Engineer: Which surface of the mite group 2 allergen Gly d 2.02, from Glycyphagus domesticus, does this antibody Fv cover?

The target is: GKMKFKDCGKGEVTELDITDCSGDFCVIHRGKPLTLEAKFAANQDTTKATIKVLAKVAGTPIQVPGLETDGCKFVKCPIKKGDPIDFKYTTTVPAILPKVKAEVTAELVGDHGVLACGRFGRQVE

The starting design is: VH: QVQLVQSGAEVKKPGASVKVSCKASGYTDTAVTFNWVRQAPRQGLEWMGMILINFGHTRYAQKFKDRVTMTRDTSTSTVYMELSSLRSEDTAVYYCARTVLYSSDDPIREYWGQGTLVTVSS VL: DIVMTQTPLSLSVTPGQPASISCRSSESLEELDGDNELYWYLHKPGQPPQLLIYLASNRYSGVPDRFSGSGSGTDFTLKISRVEAEDVGVYYCMQGYEAPYTFGGGTKVEIK

Predicted complex (target, then binder):
């Protein structure tokens, strides 16, 4: 369902949706699939889109292991400025993750900087 | 009951290194951080850095970034803090602290070692 | 780095009287879920620091109910409703919002 998130770009993302979640905070389950969907208009021409997912745990940003970083597997590249993007990212929550509260920053980066960025809270179970 | 036992006091010369160990005994959780905090004579508490045991990630205070290394040995439930290029200002009691990171359903649990005096003198 | 400013530097308290310690951070310590990552410690001579209050207002296990924490955002307060002899020591606030963690300068509490 629709999630509350804090913008970390320039307001590009208009909607963030995560399966089996809604509201301010979401419990995710290790070893289970989830899909994140973000909608935005492309702010640049770019040949690539790099996915960066960082989790802040105990005040420390950590790159989440085992996640795909090539965004062109989820959207058609090259991207032209103004293109409407429906970015759907499906992954399995890594089983190695500890049971912690984390603040997640999900960022998509193109040739000329950030394409989209959202920050949201989750509890890993 | 979790107890943290640190290695014994050390006397070092300027320019040397010291490596302090901190061993957790008893129960060990999977979602923990270890923090290193020191107190020099007549000074306040100073956070030096931490290691997130599950990932091995470290974060250091800028003041110590070039001189401190924190490591783990998960097979022995031991963490280490090594401080190099010692100066007289590094004379302090060094504490390790283990914090169990829990969800909203469980209260935080925090355990401290007894402290290790490191004296740096010529 | 987040700067923690703690006042007063010292308190001399008649036994049984209240004490109040202030802590101010240079940035908000409030997480997206509303928790404030502010911690209070007591450090007594010859002992490791003791956690008293976590997440601004929660008493740690075994801490007497005469200790209470309050505040949010950038302004936080530790109150001791009736100071006892065992409460003597140096009190520190610490932020856990963003590494590197930082302590306040400390408040020494003495019995007069």

Analyst: It covers several strands and adjoining loops. VH rests on a largely hydrophobic patch formed by target Val57, Ala58, Thr60, Ile62, Pro98 and Val100, while acidic VL residues pair with target Lys56 and Lys101. Numbering is sequential along each chain, and residues without a VH or VL label are the target's. Every structure and change in binding described here is a prediction, not a measurement.

Engineer: What does VH Tyr102Pro + Ser104Asp + Asp105Ser do?

Analyst: It is superior by the score and becomes the template, the design that further swaps build on. VH 102 makes no lasting contact either way, and the acid near Glu125 merely moves from VH 105 to 104. Elsewhere, VH Asp29 gains a salt bridge to Arg30, and both it and VH Ala31 form backbone hydrogen bonds with Lys99. The benefit may therefore be indirect, through better seating of CDR-H1.

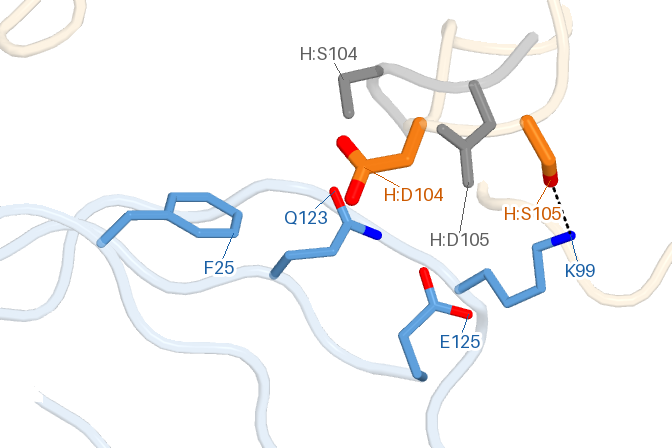
VH Ser104Asp + Asp105Ser, with old side chains gray, new ones orange, and target Phe25, Lys99, Gln123 and Glu125 blue. Throughout, dashed lines are the polar contacts of just the one model drawn; a bond that most other predictions lack is treated as absent in the text.

Engineer: And VH Thr30Asn + Leu52Ile?

Analyst: By the score this variant is superior, so it is the new template. VH 52 keeps Val57 and trades Ile62 for Thr60, while VH 30 eases away from Lys99. Isoleucine's branching may fit the patch better, but neither swap is tested alone.

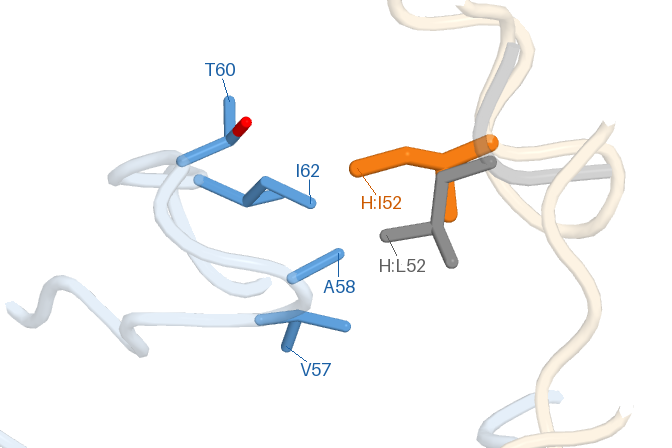
VH Leu52Ile beside target Val57, Ala58, Thr60 and Ile62.

Engineer: How about VH Asn30Thr + His57Val + Asp104Ser?

Analyst: It ties with the template, which stays. VH Ser104 replaces a like-charge approach to Glu125 with a hydrogen bond but loses the backbone bond to Gln123, perhaps an even trade. VH Val57 lies against Ile62 as the histidine does, and VH 30 remains peripheral.

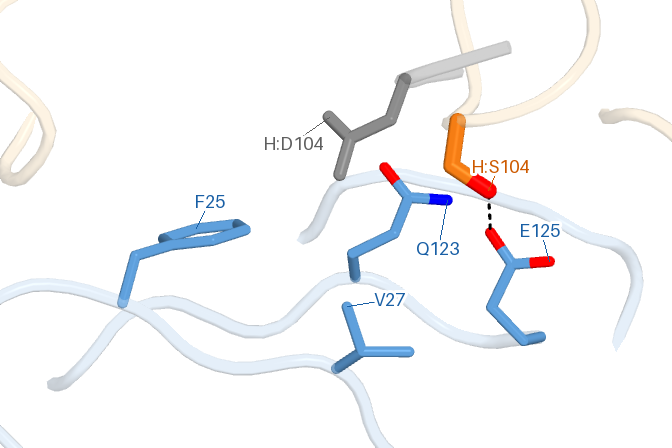
VH Asp104Ser with target Phe25, Val27, Gln123 and Glu125.

Engineer: What comes of VH Ala31Val + Asp104Arg?

Analyst: The score is essentially unchanged. VH Val31 reaches target Val57, and VH Arg104 meets Val27 while removing the like charge near Glu125. However, VH Phe55 leaves Leu97 and VH His57 leaves Ile62, which may cancel those gains.

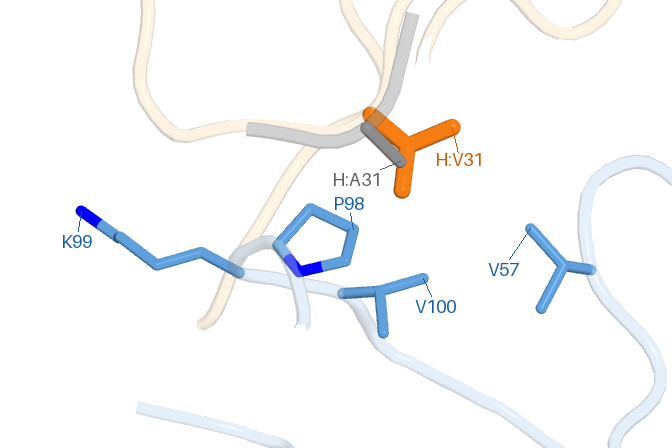
VH Ala31Val among target Val57, Pro98, Lys99 and Val100.

Engineer: Take VH Asn30Thr + Leu101Val.

Analyst: That is far inferior by the score. VH Leu101 only brushes Val57, Ala58 and Val100, whereas the valine sits against Val57, Thr60 and Ile62 with the antibody in a different orientation. Since threonine at VH 30 is tolerated in other variants, suspicion falls on shortening the leucine.

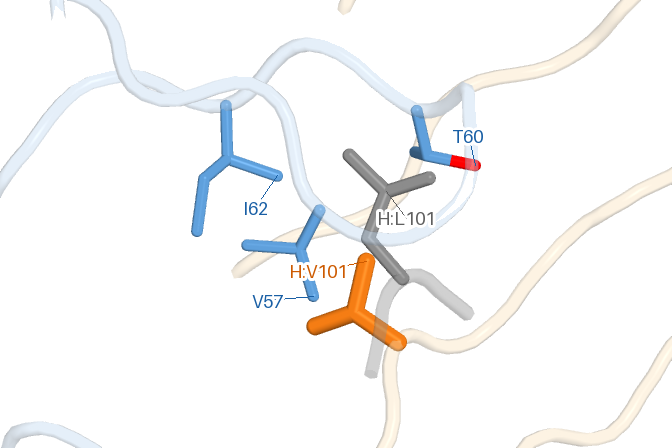
VH Leu101Val near target Val57, Thr60 and Ile62, with the old binder laid onto the new pose.

Engineer: What about VH Asn30Thr + Asn54His?

Analyst: It too is inferior by a wide margin, and again the binding geometry changes. VH 54 moves from Pro98 to Gln63, and VH 30 loses its faint contacts. Histidine may fit poorly beside Pro98, though the contacts don't show why the antibody shifts.

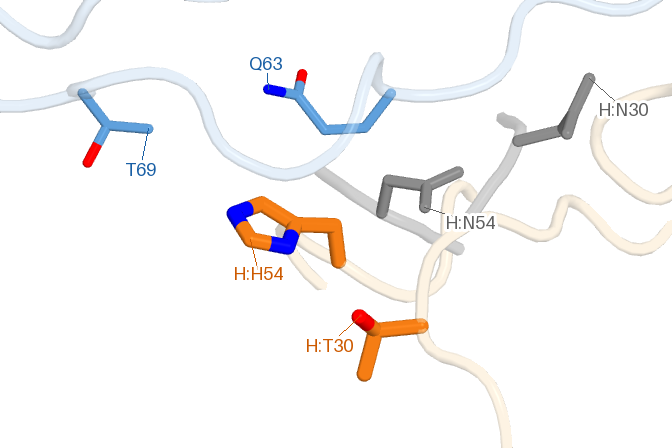
VH Asn30Thr + Asn54His with target Gln63 and Thr69, the old binder overlaid on the new pose.

Engineer: And VH Asn30Tyr + Asp104Tyr + VL Gly96Tyr?

Analyst: This comes out level. VH Tyr30 leans on Lys99 and VH Tyr104 adds Phe25, but VL Tyr96, like the glycine, only grazes Ala58 and Gly59. Meanwhile VH Met50, VH Ile52 and VH Phe55 each shed some packing, so the rings seem to redistribute contact without improving it.

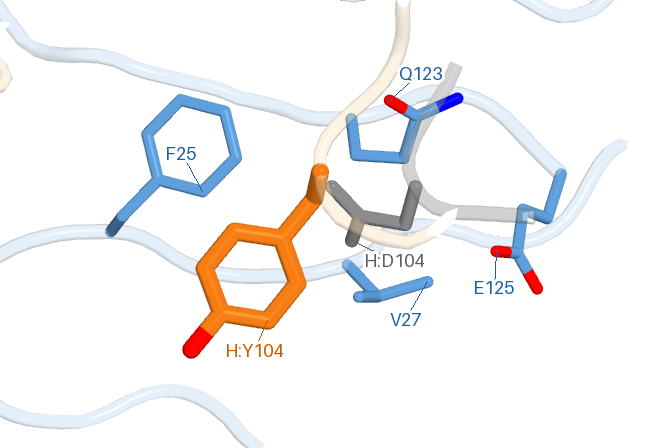
VH Asp104Tyr beside target Phe25, Val27, Gln123 and Glu125.

Engineer: How does VH Ala31Met + Arg59Tyr + Pro102Glu fare?

Analyst: The score rates it inferior. VH Glu102 gains a salt bridge to Lys101, VH Met31 reaches Val57, and VH 59 stays on Thr60. Yet VH Phe55 loses Ile62 and Leu97, and VH Ile52 loses Thr60. Lost hydrophobic packing, or the loss of proline's rigidity, may outweigh the added charge pairing.

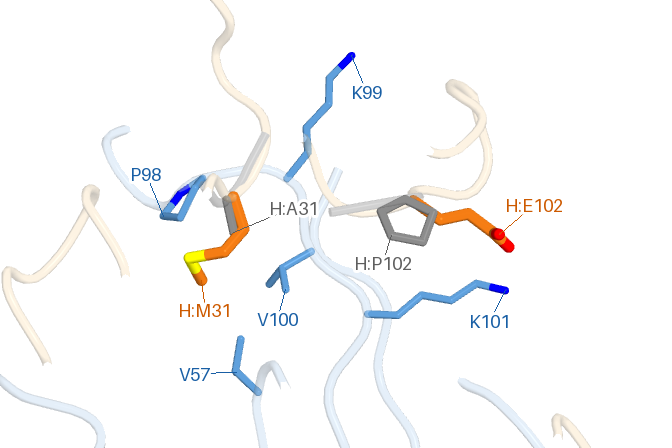
VH Ala31Met + Pro102Glu with target Val57, Pro98, Lys99, Val100 and Lys101.

Engineer: What happens with VH Asp104Ser + VL Glu31Gln + VL Tyr97Glu?

Analyst: It is on a par with the template. The salt bridge to Lys56 passes from VL 31 to VL 97, and VH Ser104 hydrogen bonds to Glu125. Apparently Lys56 can take its acidic partner from either loop.

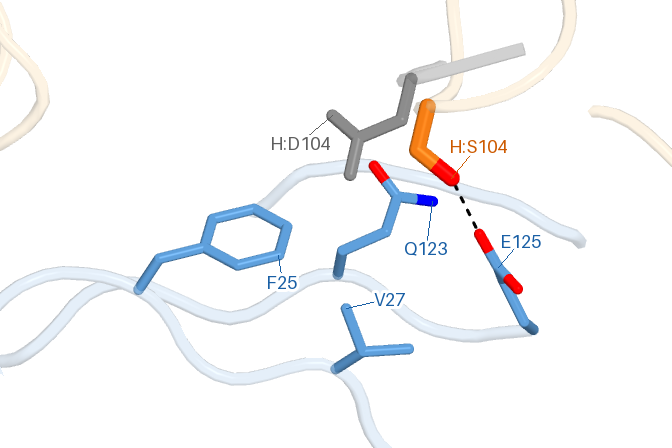
VH Asp104Ser near target Phe25, Val27, Gln123 and Glu125.

Engineer: And VH Asp104Tyr + VL Leu32Asn?

Analyst: Another tie by the score. VH Tyr104 spreads across Phe25, Val27, Gln123 and Glu125, and VL Asn32 hydrogen bonds to Lys6 and Glu103, where leucine simply rests on Lys6. Possibly offsetting this, VH Asp29 loses its links to Arg30 and Lys99.

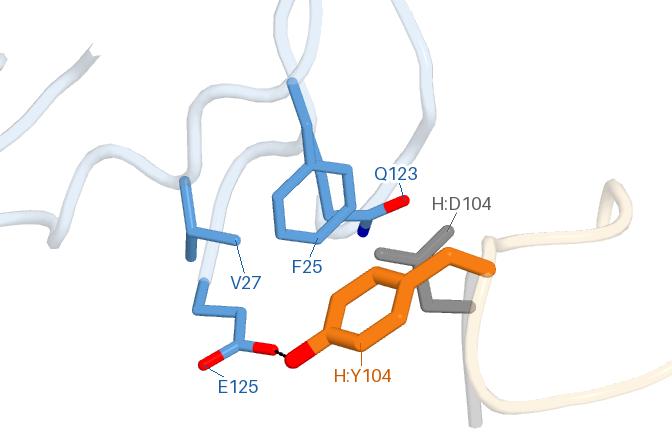
VH Asp104Tyr among target Phe25, Val27, Gln123 and Glu125.

Engineer: Consider VH Ala31Val + Asn54Tyr.

Analyst: The score hardly moves. VH Val31 again adds Val57, and VH Tyr54 keeps Pro98 while bonding to the Ile96 backbone, though VH Phe55 loses Leu97. Because tyrosine fits at VH 54, size alone is unlikely to explain the histidine variant's result.

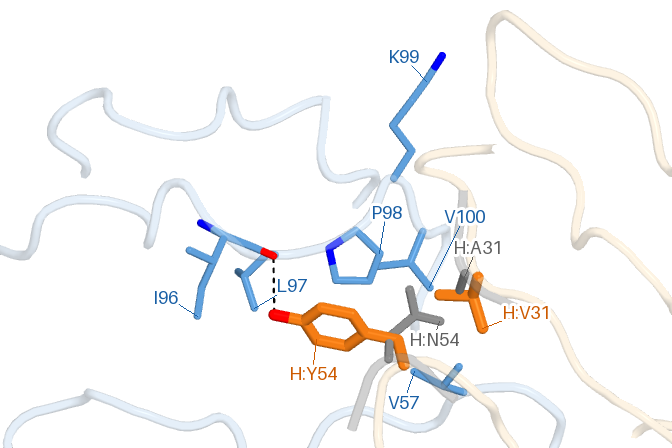
VH Ala31Val + Asn54Tyr with target Val57, Ile96, Leu97, Pro98, Lys99 and Val100.

Engineer: What of VH Met50His + VL Ala99Lys?

Analyst: By the score it is greatly inferior. Both new residues hydrogen bond to Thr60, but VL 99 exchanges its backbone pairing with Gly59 for a bond to the Ala58 backbone, and VL Tyr97 loses its bond to Lys56. This loop probably suits nonpolar neighbours and close backbone contact, since burying polar groups costs them their water.

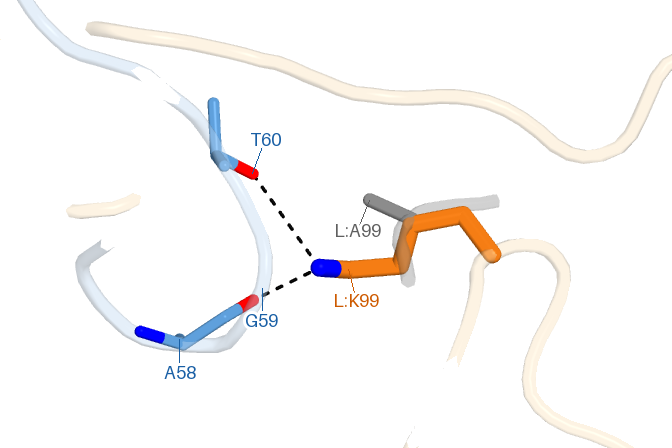
VL Ala99Lys beside target Ala58, Gly59 and Thr60.

Engineer: How about VH Phe55Trp + Ser103Glu + VL Leu32Asn?

Analyst: This variant is also far inferior. VH Trp55 trades Leu97 for Val57, and VH Glu103 forms a salt bridge with Lys99 but lies near acidic Glu125. VL Asn32 bonds to Glu103 and Arg119 and already appears in a tie, so the larger ring or the added charge is the likelier cause.

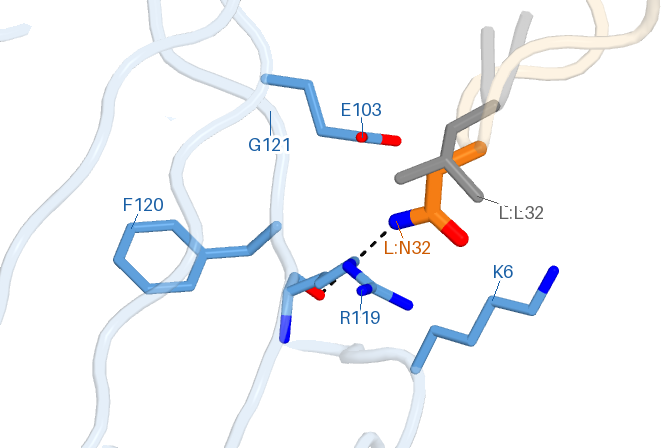
VL Leu32Asn with target Lys6, Glu103, Arg119, Phe120 and Gly121.

Engineer: And VH Asn30Gly + His57Val + Ser103Thr?

Analyst: It is superior by the score and takes over as template. Where serine only skims the surface, VH Thr103 settles against Lys99, Val100 and Gln123, and VH Asp104 now lies by Lys101, clear of Glu125. Contacts at VH 30 and VH 57 stay the same. Threonine's extra methyl plausibly helps, though no variant isolates it.

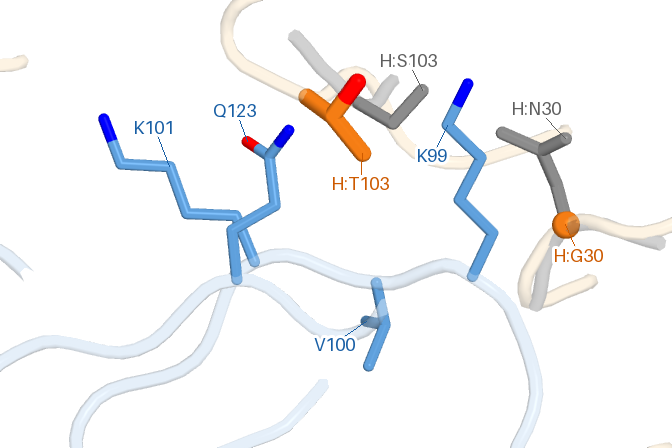
VH Asn30Gly + Ser103Thr with target Lys99, Val100, Lys101 and Gln123.

Engineer: Which design is best overall?

Analyst: That one, which is far superior to the start by the score and has a confidently predicted interface. It carries VH Thr30Gly + Leu52Ile + His57Val + Tyr102Pro + Ser103Thr + Ser104Asp + Asp105Ser, with VL unchanged.

Its sequence is: VH: QVQLVQSGAEVKKPGASVKVSCKASGYTDGAVTFNWVRQAPRQGLEWMGMIIINFGVTRYAQKFKDRVTMTRDTSTSTVYMELSSLRSEDTAVYYCARTVLPTDSDPIREYWGQGTLVTVSS VL: DIVMTQTPLSLSVTPGQPASISCRSSESLEELDGDNELYWYLHKPGQPPQLLIYLASNRYSGVPDRFSGSGSGTDFTLKISRVEAEDVGVYYCMQGYEAPYTFGGGTKVEIK

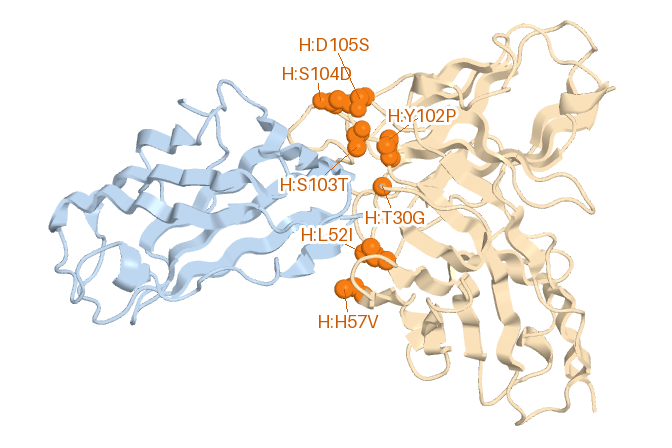
The whole final complex, with the target pale blue, the binder pale orange and side chains that differ from the start as orange spheres.

Engineer: So what does this target want from a binder?

Analyst: The predictions favor hydrophobic side chains at VH 50, 52, 55 and 101, covering the patch around target Val57, Ala58, Ile62 and Pro98, with a compact, uncharged threonine at VH 103. Around that core, acids meet the target's basic residues: VH Asp29 with Arg30, VH Asp106 with Lys99, VL Glu31 with Lys56, and VH Asp104, VL Asp33 and VL Asp35 with Lys101. Backbone hydrogen bonds join VH 29 and VH 31 to Lys99, and VL Ala99 to Gly59.

VH 30 and VH 104 accept varied side chains, though extra bulk there brings no evident gain. The swaps to be wary of, each seen only in combination, are valine at VH 101, histidine at VH 50 or 54, lysine at VL 99, tryptophan at VH 55 and glutamate at VH 102 or 103. In these models, a new salt bridge or hydrogen bond does not make up for disturbed core packing or backbone pairing.